# Design review: a minibinder for a Flavobacterium TonB-like protein

The target is a TonB-like protein from Flavobacterium, or possibly one domain of it.

Target sequence: MKLISRINFKTIVFLALLCLSAKGFAQETENSAIEKQEASKLADVEIKPEFPGGMNGFYKFVGKTFNMPIEASKNKVQGKVYLQFIIEKDGSVNEVIILKDMGYGLGDEAARVLKLSPKWTPASINGKRVRVMYSLPIMIST

Starting binder sequence: MKYKSDDLVKKYSPKGVSFIPKYKDGNKYYLEYILRKGIIIFFPPDESFDTIEELEEYLDLVLKV

Backbone model:
Amino acid sequence: MKLISRINFKTIVFLALLCLSAKGFAQETENSAIEKQEASKLADVEIKPEFPGGMNGFYKFVGKTFNMPIEASKNKVQGKVYLQFIIEKDGSVNEVIILKDMGYGLGDEAARVLKLSPKWTPASINGKRVRVMYSLPIMIST
Amino acid sequence: MKYKSDDLVKKYSPKGVSFIPKYKDGNKYYLEYILRKGIIIFFPPDESFDTIEELEEYLDLVLKV
């Protein structure tokens, strides 16, 4: 329809005049719209990844499964081991990486424990399960 | 000096971070998740930081891989 084209032409001229006085504003608005669109997609995360029983269930599982290395006990090691892993679409834990170790065999033991994890509730976006990463510390107290 | 979320994303964009919904509540800083190279990285909901520098130290660990 020709009417739509005429409206678009007048709109273009109007925007051009505003651009001369609000160039930075127009650019910020475009960037904000892109960031809002990405945030809106993430805001549609219907289900966050979760260990059976939540983080309390996770810490209980670690406590039951973790075999404190004798060298860590001998040295009364205290601190955090940092890990990152994949939670697959079926909830299985995969690709365990030690981000920060404390030595004394603690990182390898923490990784072993995570590889024994039961399935997590997988993340969902728009009704579809998605593969995500999870990063967490494990507190060591001997 | 405190960072806003936009400043933090700008700092880590060379490492592929495109979004951080950082939130401050009282004197604590929180990470819920970050978006990196099209992948979401989640953090425990009870993990908090006393300073922005501690949060940045943790992000440096997460993003070195």

All structures and outcomes here are predicted rather than measured, and real binding may differ.

## 1. F42V

The modeled complex suggests that F42V, versus the starting design, greatly loosens binding. On the binder's third strand, F42 forms backbone hydrogen bonds with target M133 and S135 and nestles among target K48, P49, V132 and Y134. Valine keeps those bonds but loses target K48, and the binder shifts. A small branched side chain probably cannot fill the space the ring occupies.

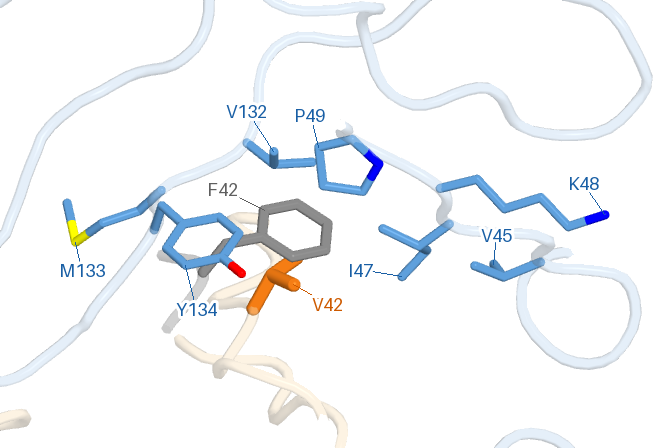
F42V, with the old side chain in gray, the new in orange, and target residues including K48, P49, V132 and Y134 in blue. Here and below, any dashes link polar atoms that lie close in one sampled model; a bond that most other predictions lack is treated as absent in the text.

## 2. S18N

In this model, S18N appears to leave the binder worse at binding the target. S18, on the binder's first strand, has no consistent target partner. Asparagine grazes target E38 and L42, and binder Y33 gains a hydrogen bond to the backbone of target L42. These additions do not explain the decline.

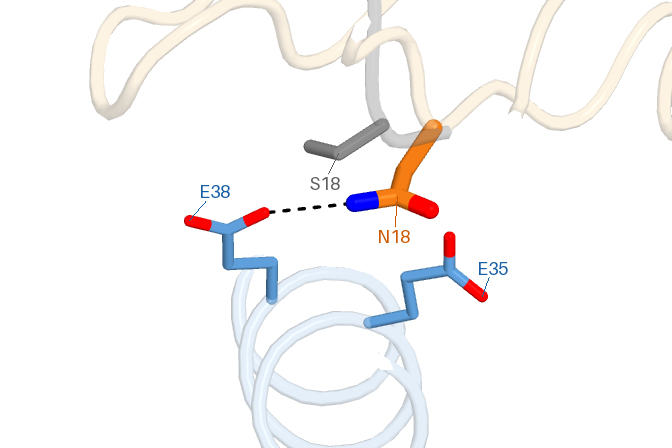
S18N beside target E35 and E38.

## 3. I41V

Basically, I41V pushes predicted binding downward. Both side chains rest against target M133 from the binder's third strand, but the binder settles differently with valine, which is one carbon smaller. No lost contact accounts for the result.

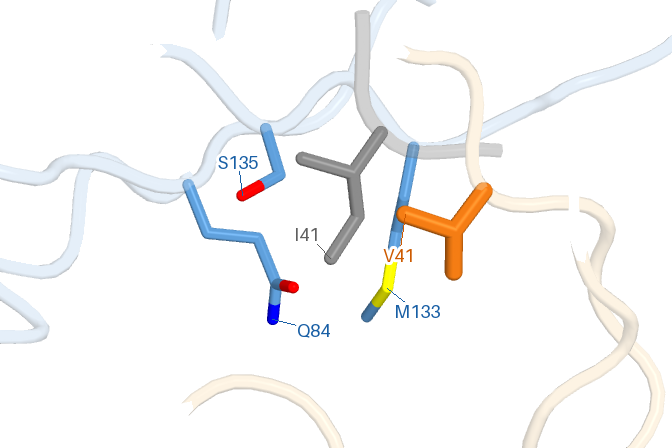
I41V with target Q84, M133 and S135.

## 4. Y33N+I41P+P45R+V62I

For predicted binding, Y33N+I41P+P45R+V62I is very harmful. Beforehand, binder I41 meets target M133 and binder P45 meets target M55, while the other two positions only skim the surface. The mutant cannot be placed reliably on the target. Proline may distort the strand that pairs with the target, but no substitution is tested separately.

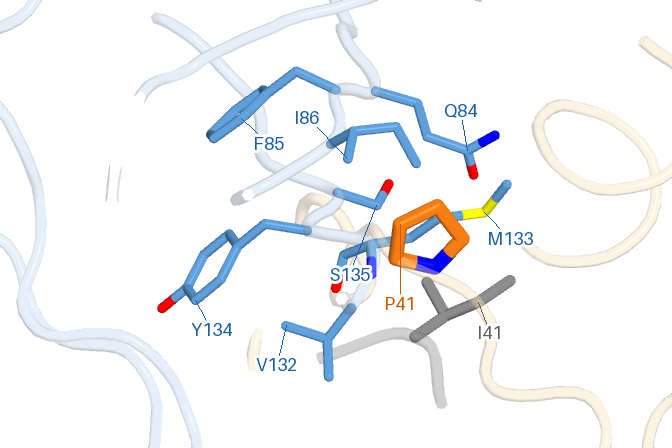
I41P, overlaid on the earlier design's pose, with target residues including Q84, M133 and S135.

## 5. I41F+F42L+F43S+P44I

Think of I41F+F42L+F43S+P44I as a major downgrade to predicted binding. The original stretch runs along target V132 through L136, with binder P44 also reaching target M55. The mutant has no dependable bound arrangement. Reshaping consecutive side chains probably spoils the fit along this strand, even though most remain hydrophobic.

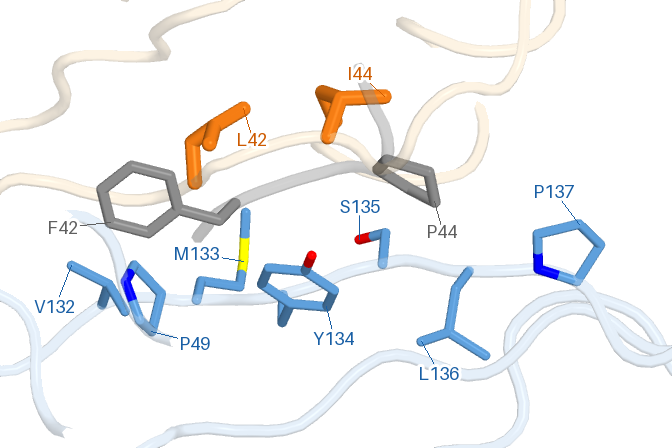
F42L and P44I with target P49 and V132 through P137.

## 6. S18L

The modeled complex suggests that S18L loosens binding relative to the starting design. Leucine reaches target E35, E38 and A39, which serine does not engage, and the binder moves. As with S18N, binder Y33 gains a hydrogen bond to the backbone of target L42. Both larger residues add contacts yet fare worse, so reaching the target from this position may carry a cost.

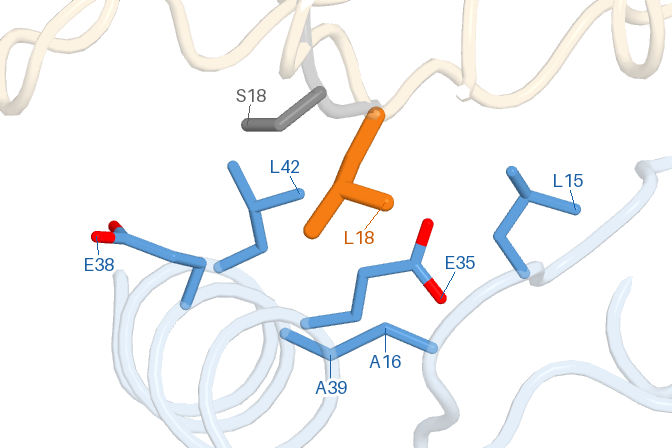
S18L with target residues including E35, E38, A39 and L42.

## 7. L61Y

In this model, L61Y appears to leave the binder far worse at binding. L61, on the binder's second helix, lies against target Y82 and K100. With tyrosine, the binder's placement becomes uncertain, perhaps because the long, rigid ring does not fit there. The starting design remains the best design so far.

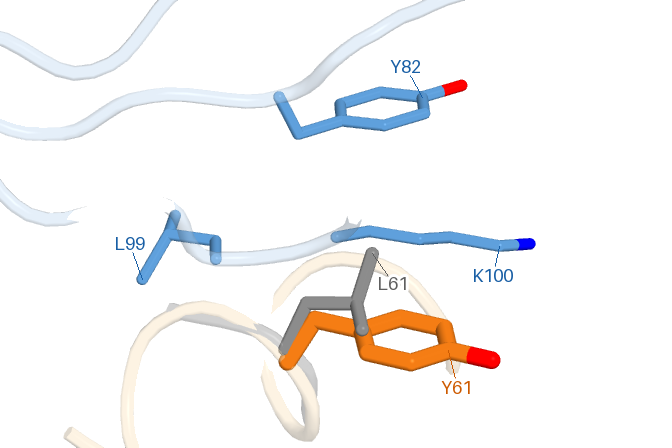
L61Y, overlaid on the earlier design's pose, with target Y82, L99 and K100.

## 8. S18T+F19E+L61I+K64S

Basically, S18T+F19E+L61I+K64S pushes predicted binding upward, and this mutant becomes the best design so far. Binder T18 stays clear of the target, and binder E19 only brushes target A39, where phenylalanine sat more firmly. Binder I61 keeps leucine's contacts with target Y82 and K100, while binder S64, like the lysine it replaces, grazes target L99.

Elsewhere, binder E32 settles against target K48, its salt-bridge partner, while binder E47 leaves target P137 and binder Y58 loses a hydrogen bond to target S135. This mixed picture singles out no substitution as the cause. All four are carried forward.

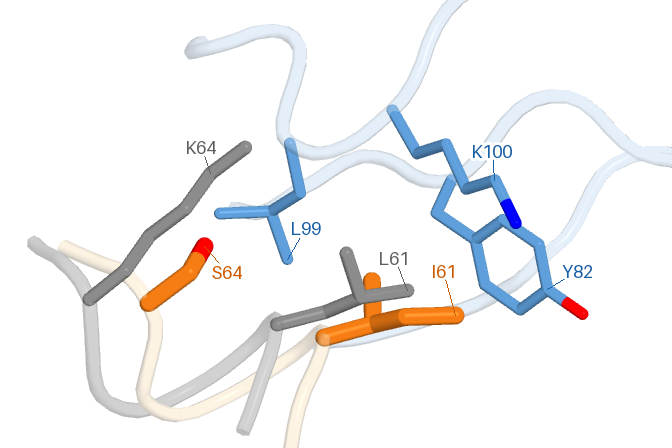
L61I and K64S with target Y82, L99 and K100.

## 9. I41V

For predicted binding, I41V is inconsequential in the new background and is not kept. Valine again preserves isoleucine's contact with target M133. Since the same substitution hurts in mutant 3, its effect seems to depend on the rest of the binder, which this time stays in place.

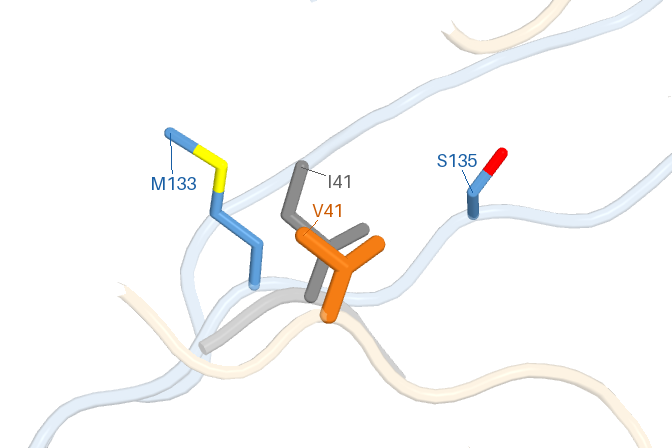
I41V with target M133 and S135.

## 10. L35A

Think of L35A as a neutral substitution for modeled binding. In the best design so far, L35 on the second strand has no lasting target contact. Alanine meets target L42, and binder I40 picks up target I125. These small hydrophobic additions bring no evident benefit, and leucine stays.

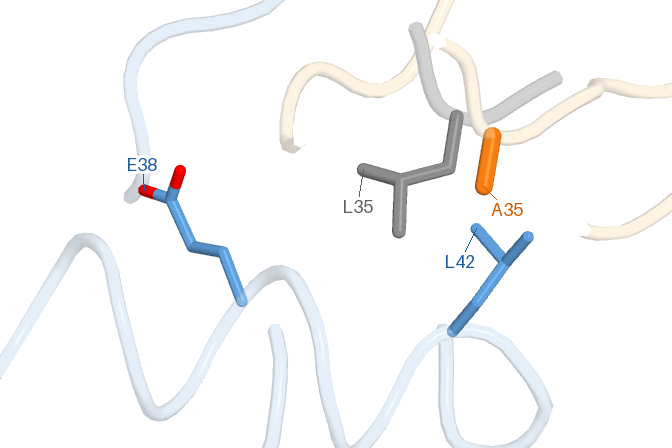
L35A with target E38 and L42.

## 11. P44W+Y58V+I61M+V65L

The modeled complex suggests that P44W+Y58V+I61M+V65L, versus the best design so far, loosens binding. In the loop after the third strand, tryptophan keeps proline's partners, adds target F58, Y59 and P137, and forms hydrogen bonds with target Y59 and the backbone of target S135. The other replacements still cover target Y82, L99 and K100.

However, the binder shifts, and its E32 no longer lies against target K48. The larger contact patch may come at the expense of overall fit, though the loss cannot be assigned to one substitution.

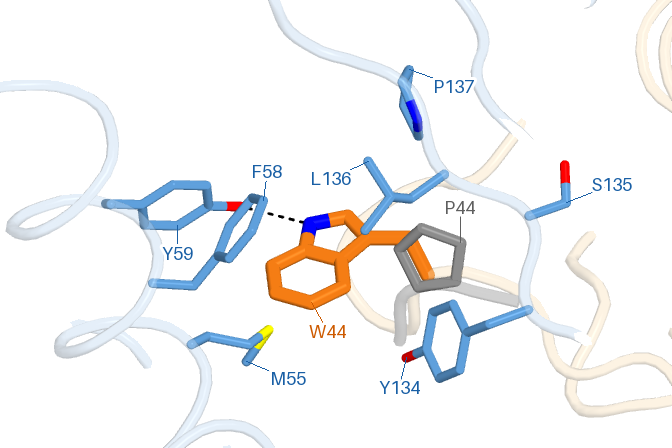
P44W, with the old binder overlaid on the new pose, among target residues including M55, F58, Y59 and P137.

## 12. E47V

In this model, E47V appears to leave the binder no better or worse at binding. This loop position gives up a salt bridge with target K80 for a nonpolar contact with target P137, which binder Y58 now also reaches. The exchange plausibly balances out, and glutamate is retained.

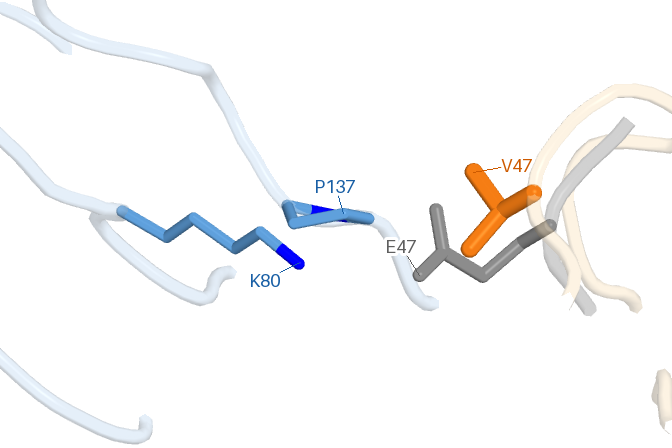
E47V with target K80 and P137.

## 13. P21I

Basically, P21I pushes expected binding upward, giving a new best design so far. Proline on the binder's first strand grazes target L42, whereas isoleucine has no consistent partner. Elsewhere, binder E47 regains target P137 and binder Y58 recovers its hydrogen bond to target S135, although binder K2 approaches the similarly charged target K48. The benefit may be indirect, since isoleucine suits a strand and restores the backbone NH that proline lacks.

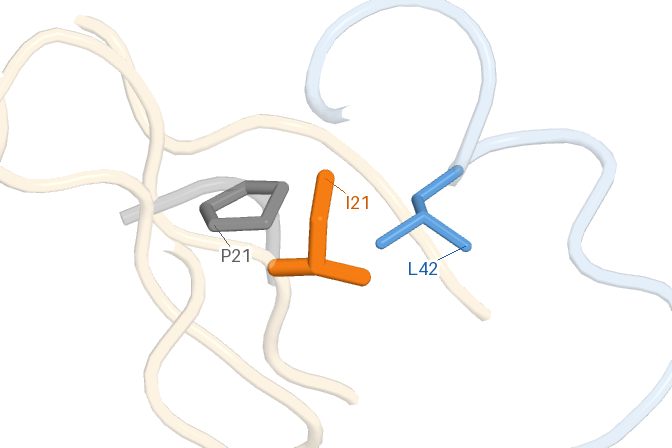
P21I near target L42.

## 14. E56A

For predicted binding, E56A is inconsequential and is not adopted. Neither side chain engages the target from this spot on the second helix. The binder does move, and its Y58 loses its hydrogen bonds to target S135, which suggests that those bonds are dispensable.

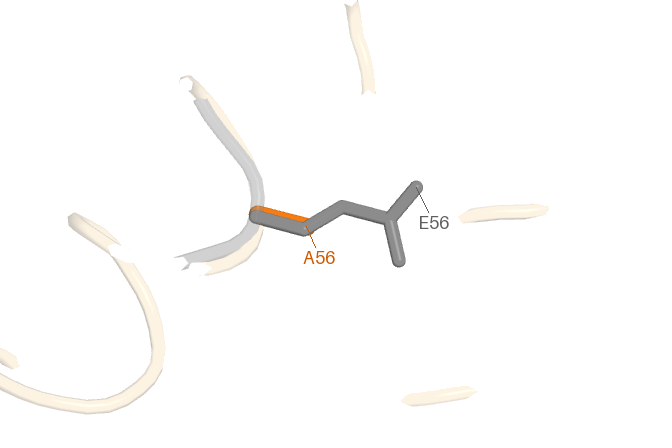
E56A, with the old binder overlaid on the new pose and no target residue near enough to draw.

## 15. I41S+P45V+E47R+Y58F

Think of I41S+P45V+E47R+Y58F as a severe downgrade to predicted binding. Binder S41 keeps only a glancing contact with target M133, and binder V45 loses target M55. Binder R47 puts a positive charge beside target K80 in place of a salt bridge. Binder F58 still meets target Y82 but lacks the hydroxyl for bonding to target S135. Lost hydrophobic contact and charge repulsion are both plausible causes, but their shares cannot be separated.

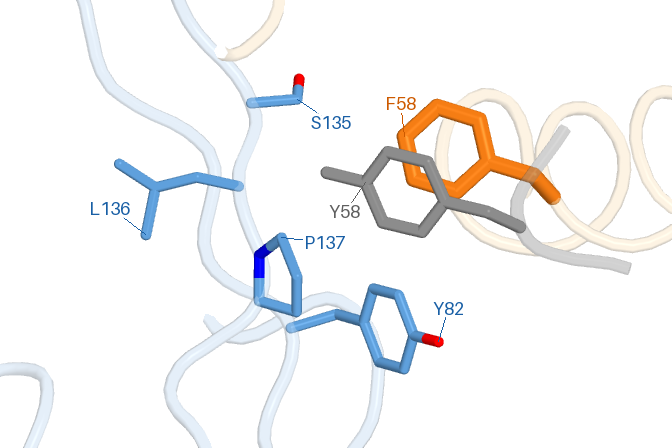
Y58F with target Y82, S135, L136 and P137.

## 16. D46F

The modeled complex suggests that D46F greatly loosens binding. The binder's loop aspartate sits against target M55 and Y59 and hydrogen-bonds to the latter. Phenylalanine keeps both neighbors and adds target P137, but cannot make that bond. The binder shifts, and its P44 parts from target M55. A compact polar residue probably seats this loop better than a bulky ring.

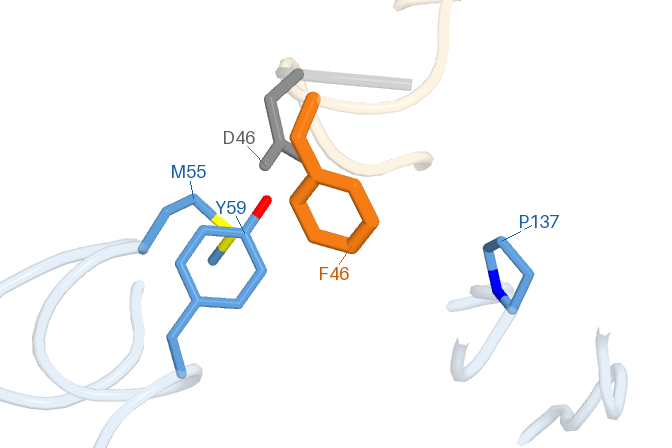
D46F, with the old binder overlaid on the new pose, beside target M55, Y59 and P137.

## 17. E32P

In this model, E32P appears to leave binding about where it was, so it is not kept. Proline on the second strand removes the salt bridge and side-chain contact with target K48, while binder I39 gains target V132. That salt bridge appears optional, though the contacts do not explain why this strand tolerates proline.

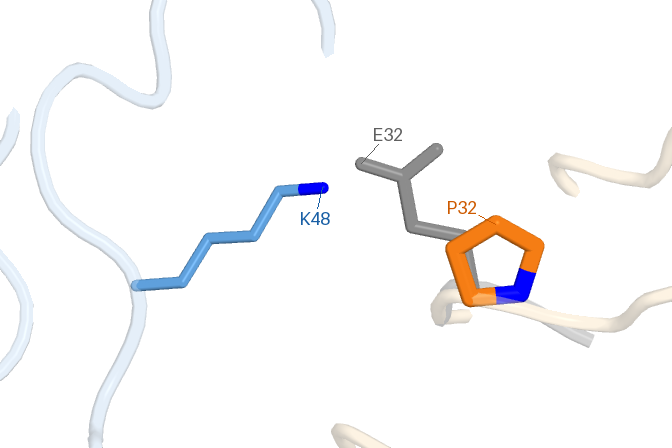
E32P beside target K48.

## 18. E32K+L35Q+F43S+V65A

For predicted binding, E32K+L35Q+F43S+V65A is very harmful. Binder K32 now faces target K48 with a like charge. The smaller binder S43 and A65 retain only faint contact with target S135 and L99, respectively, while binder Q35 gains target L42 and the binder moves. Introducing repulsion may cost more than simply removing a salt bridge, but the reduced packing could equally be responsible.

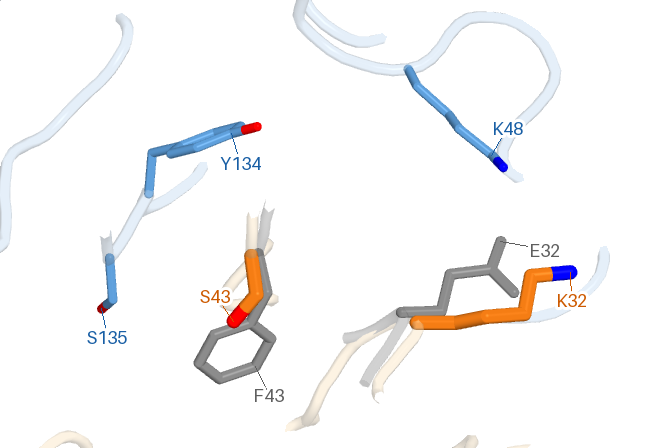
F43S and E32K with target K48, Y134 and S135.

## 19. Y33S

Think of Y33S as an upgrade to predicted binding, making this mutant the best design so far. Tyrosine on the second strand hydrogen-bonds to the backbone of target A43, whereas serine rests against target L42. The binder repositions so that its E19 and I21 also meet that leucine, with E19 hydrogen-bonding to its backbone. Removing the bulky ring probably lets the first two strands gather around target L42.

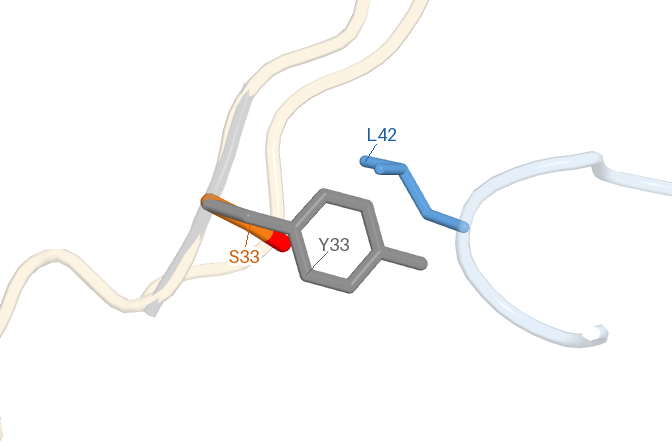
Y33S, with the old binder overlaid on the new pose, beside target L42.

## The resulting design

The best design overall carries S18T+F19E+P21I+Y33S+L61I+K64S. It is predicted to bind far better than the starting design, and its interface is modeled with confidence.

Final binder sequence: MKYKSDDLVKKYSPKGVTEIIKYKDGNKYYLESILRKGIIIFFPPDESFDTIEELEEYLDIVLSV

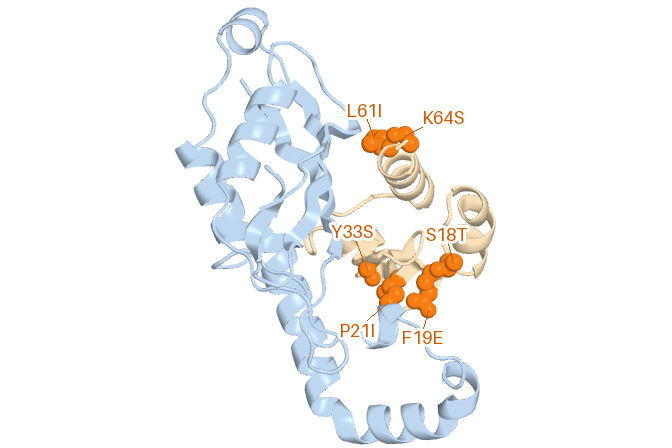
The whole final complex, with the target in pale blue, the binder in pale orange and side chains that differ from the start as orange spheres.

## What this target wants from a binder

The predictions favor a strand that pairs with target M133 and S135 through the backbones of binder I40 and F42. The clearest side-chain preference is for phenylalanine over valine at binder position 42, among target V45, K48, P49, V132 and Y134. Hydrophobic binder I41 and F43 are sensible to retain on either side.

In the following loop, the favored binder sets P44 and P45 against target M55 and uses the compact, polar D46 to hydrogen-bond with target Y59. Binder Y58, I61 and V65 cover target Y82, K100 and L99, with leucine or isoleucine preferred to tyrosine at position 61. Around target L42, the predictions favor a small residue at binder position 33 and a strand-friendly isoleucine at 21, with binder E19 supplying a hydrogen bond. Binder position 18 does best as serine or threonine.

The salt bridges from binder E32 and E47 to target K48 and K80 can each be given up without predicted loss. Positive charges at those binder positions, and proline or serine within the pairing strand, are best avoided, though that evidence comes only from combined mutants. Added bulk at binder positions 18, 46 and 61 is also disfavored, and extra contacts alone are a poor guide to better predicted binding.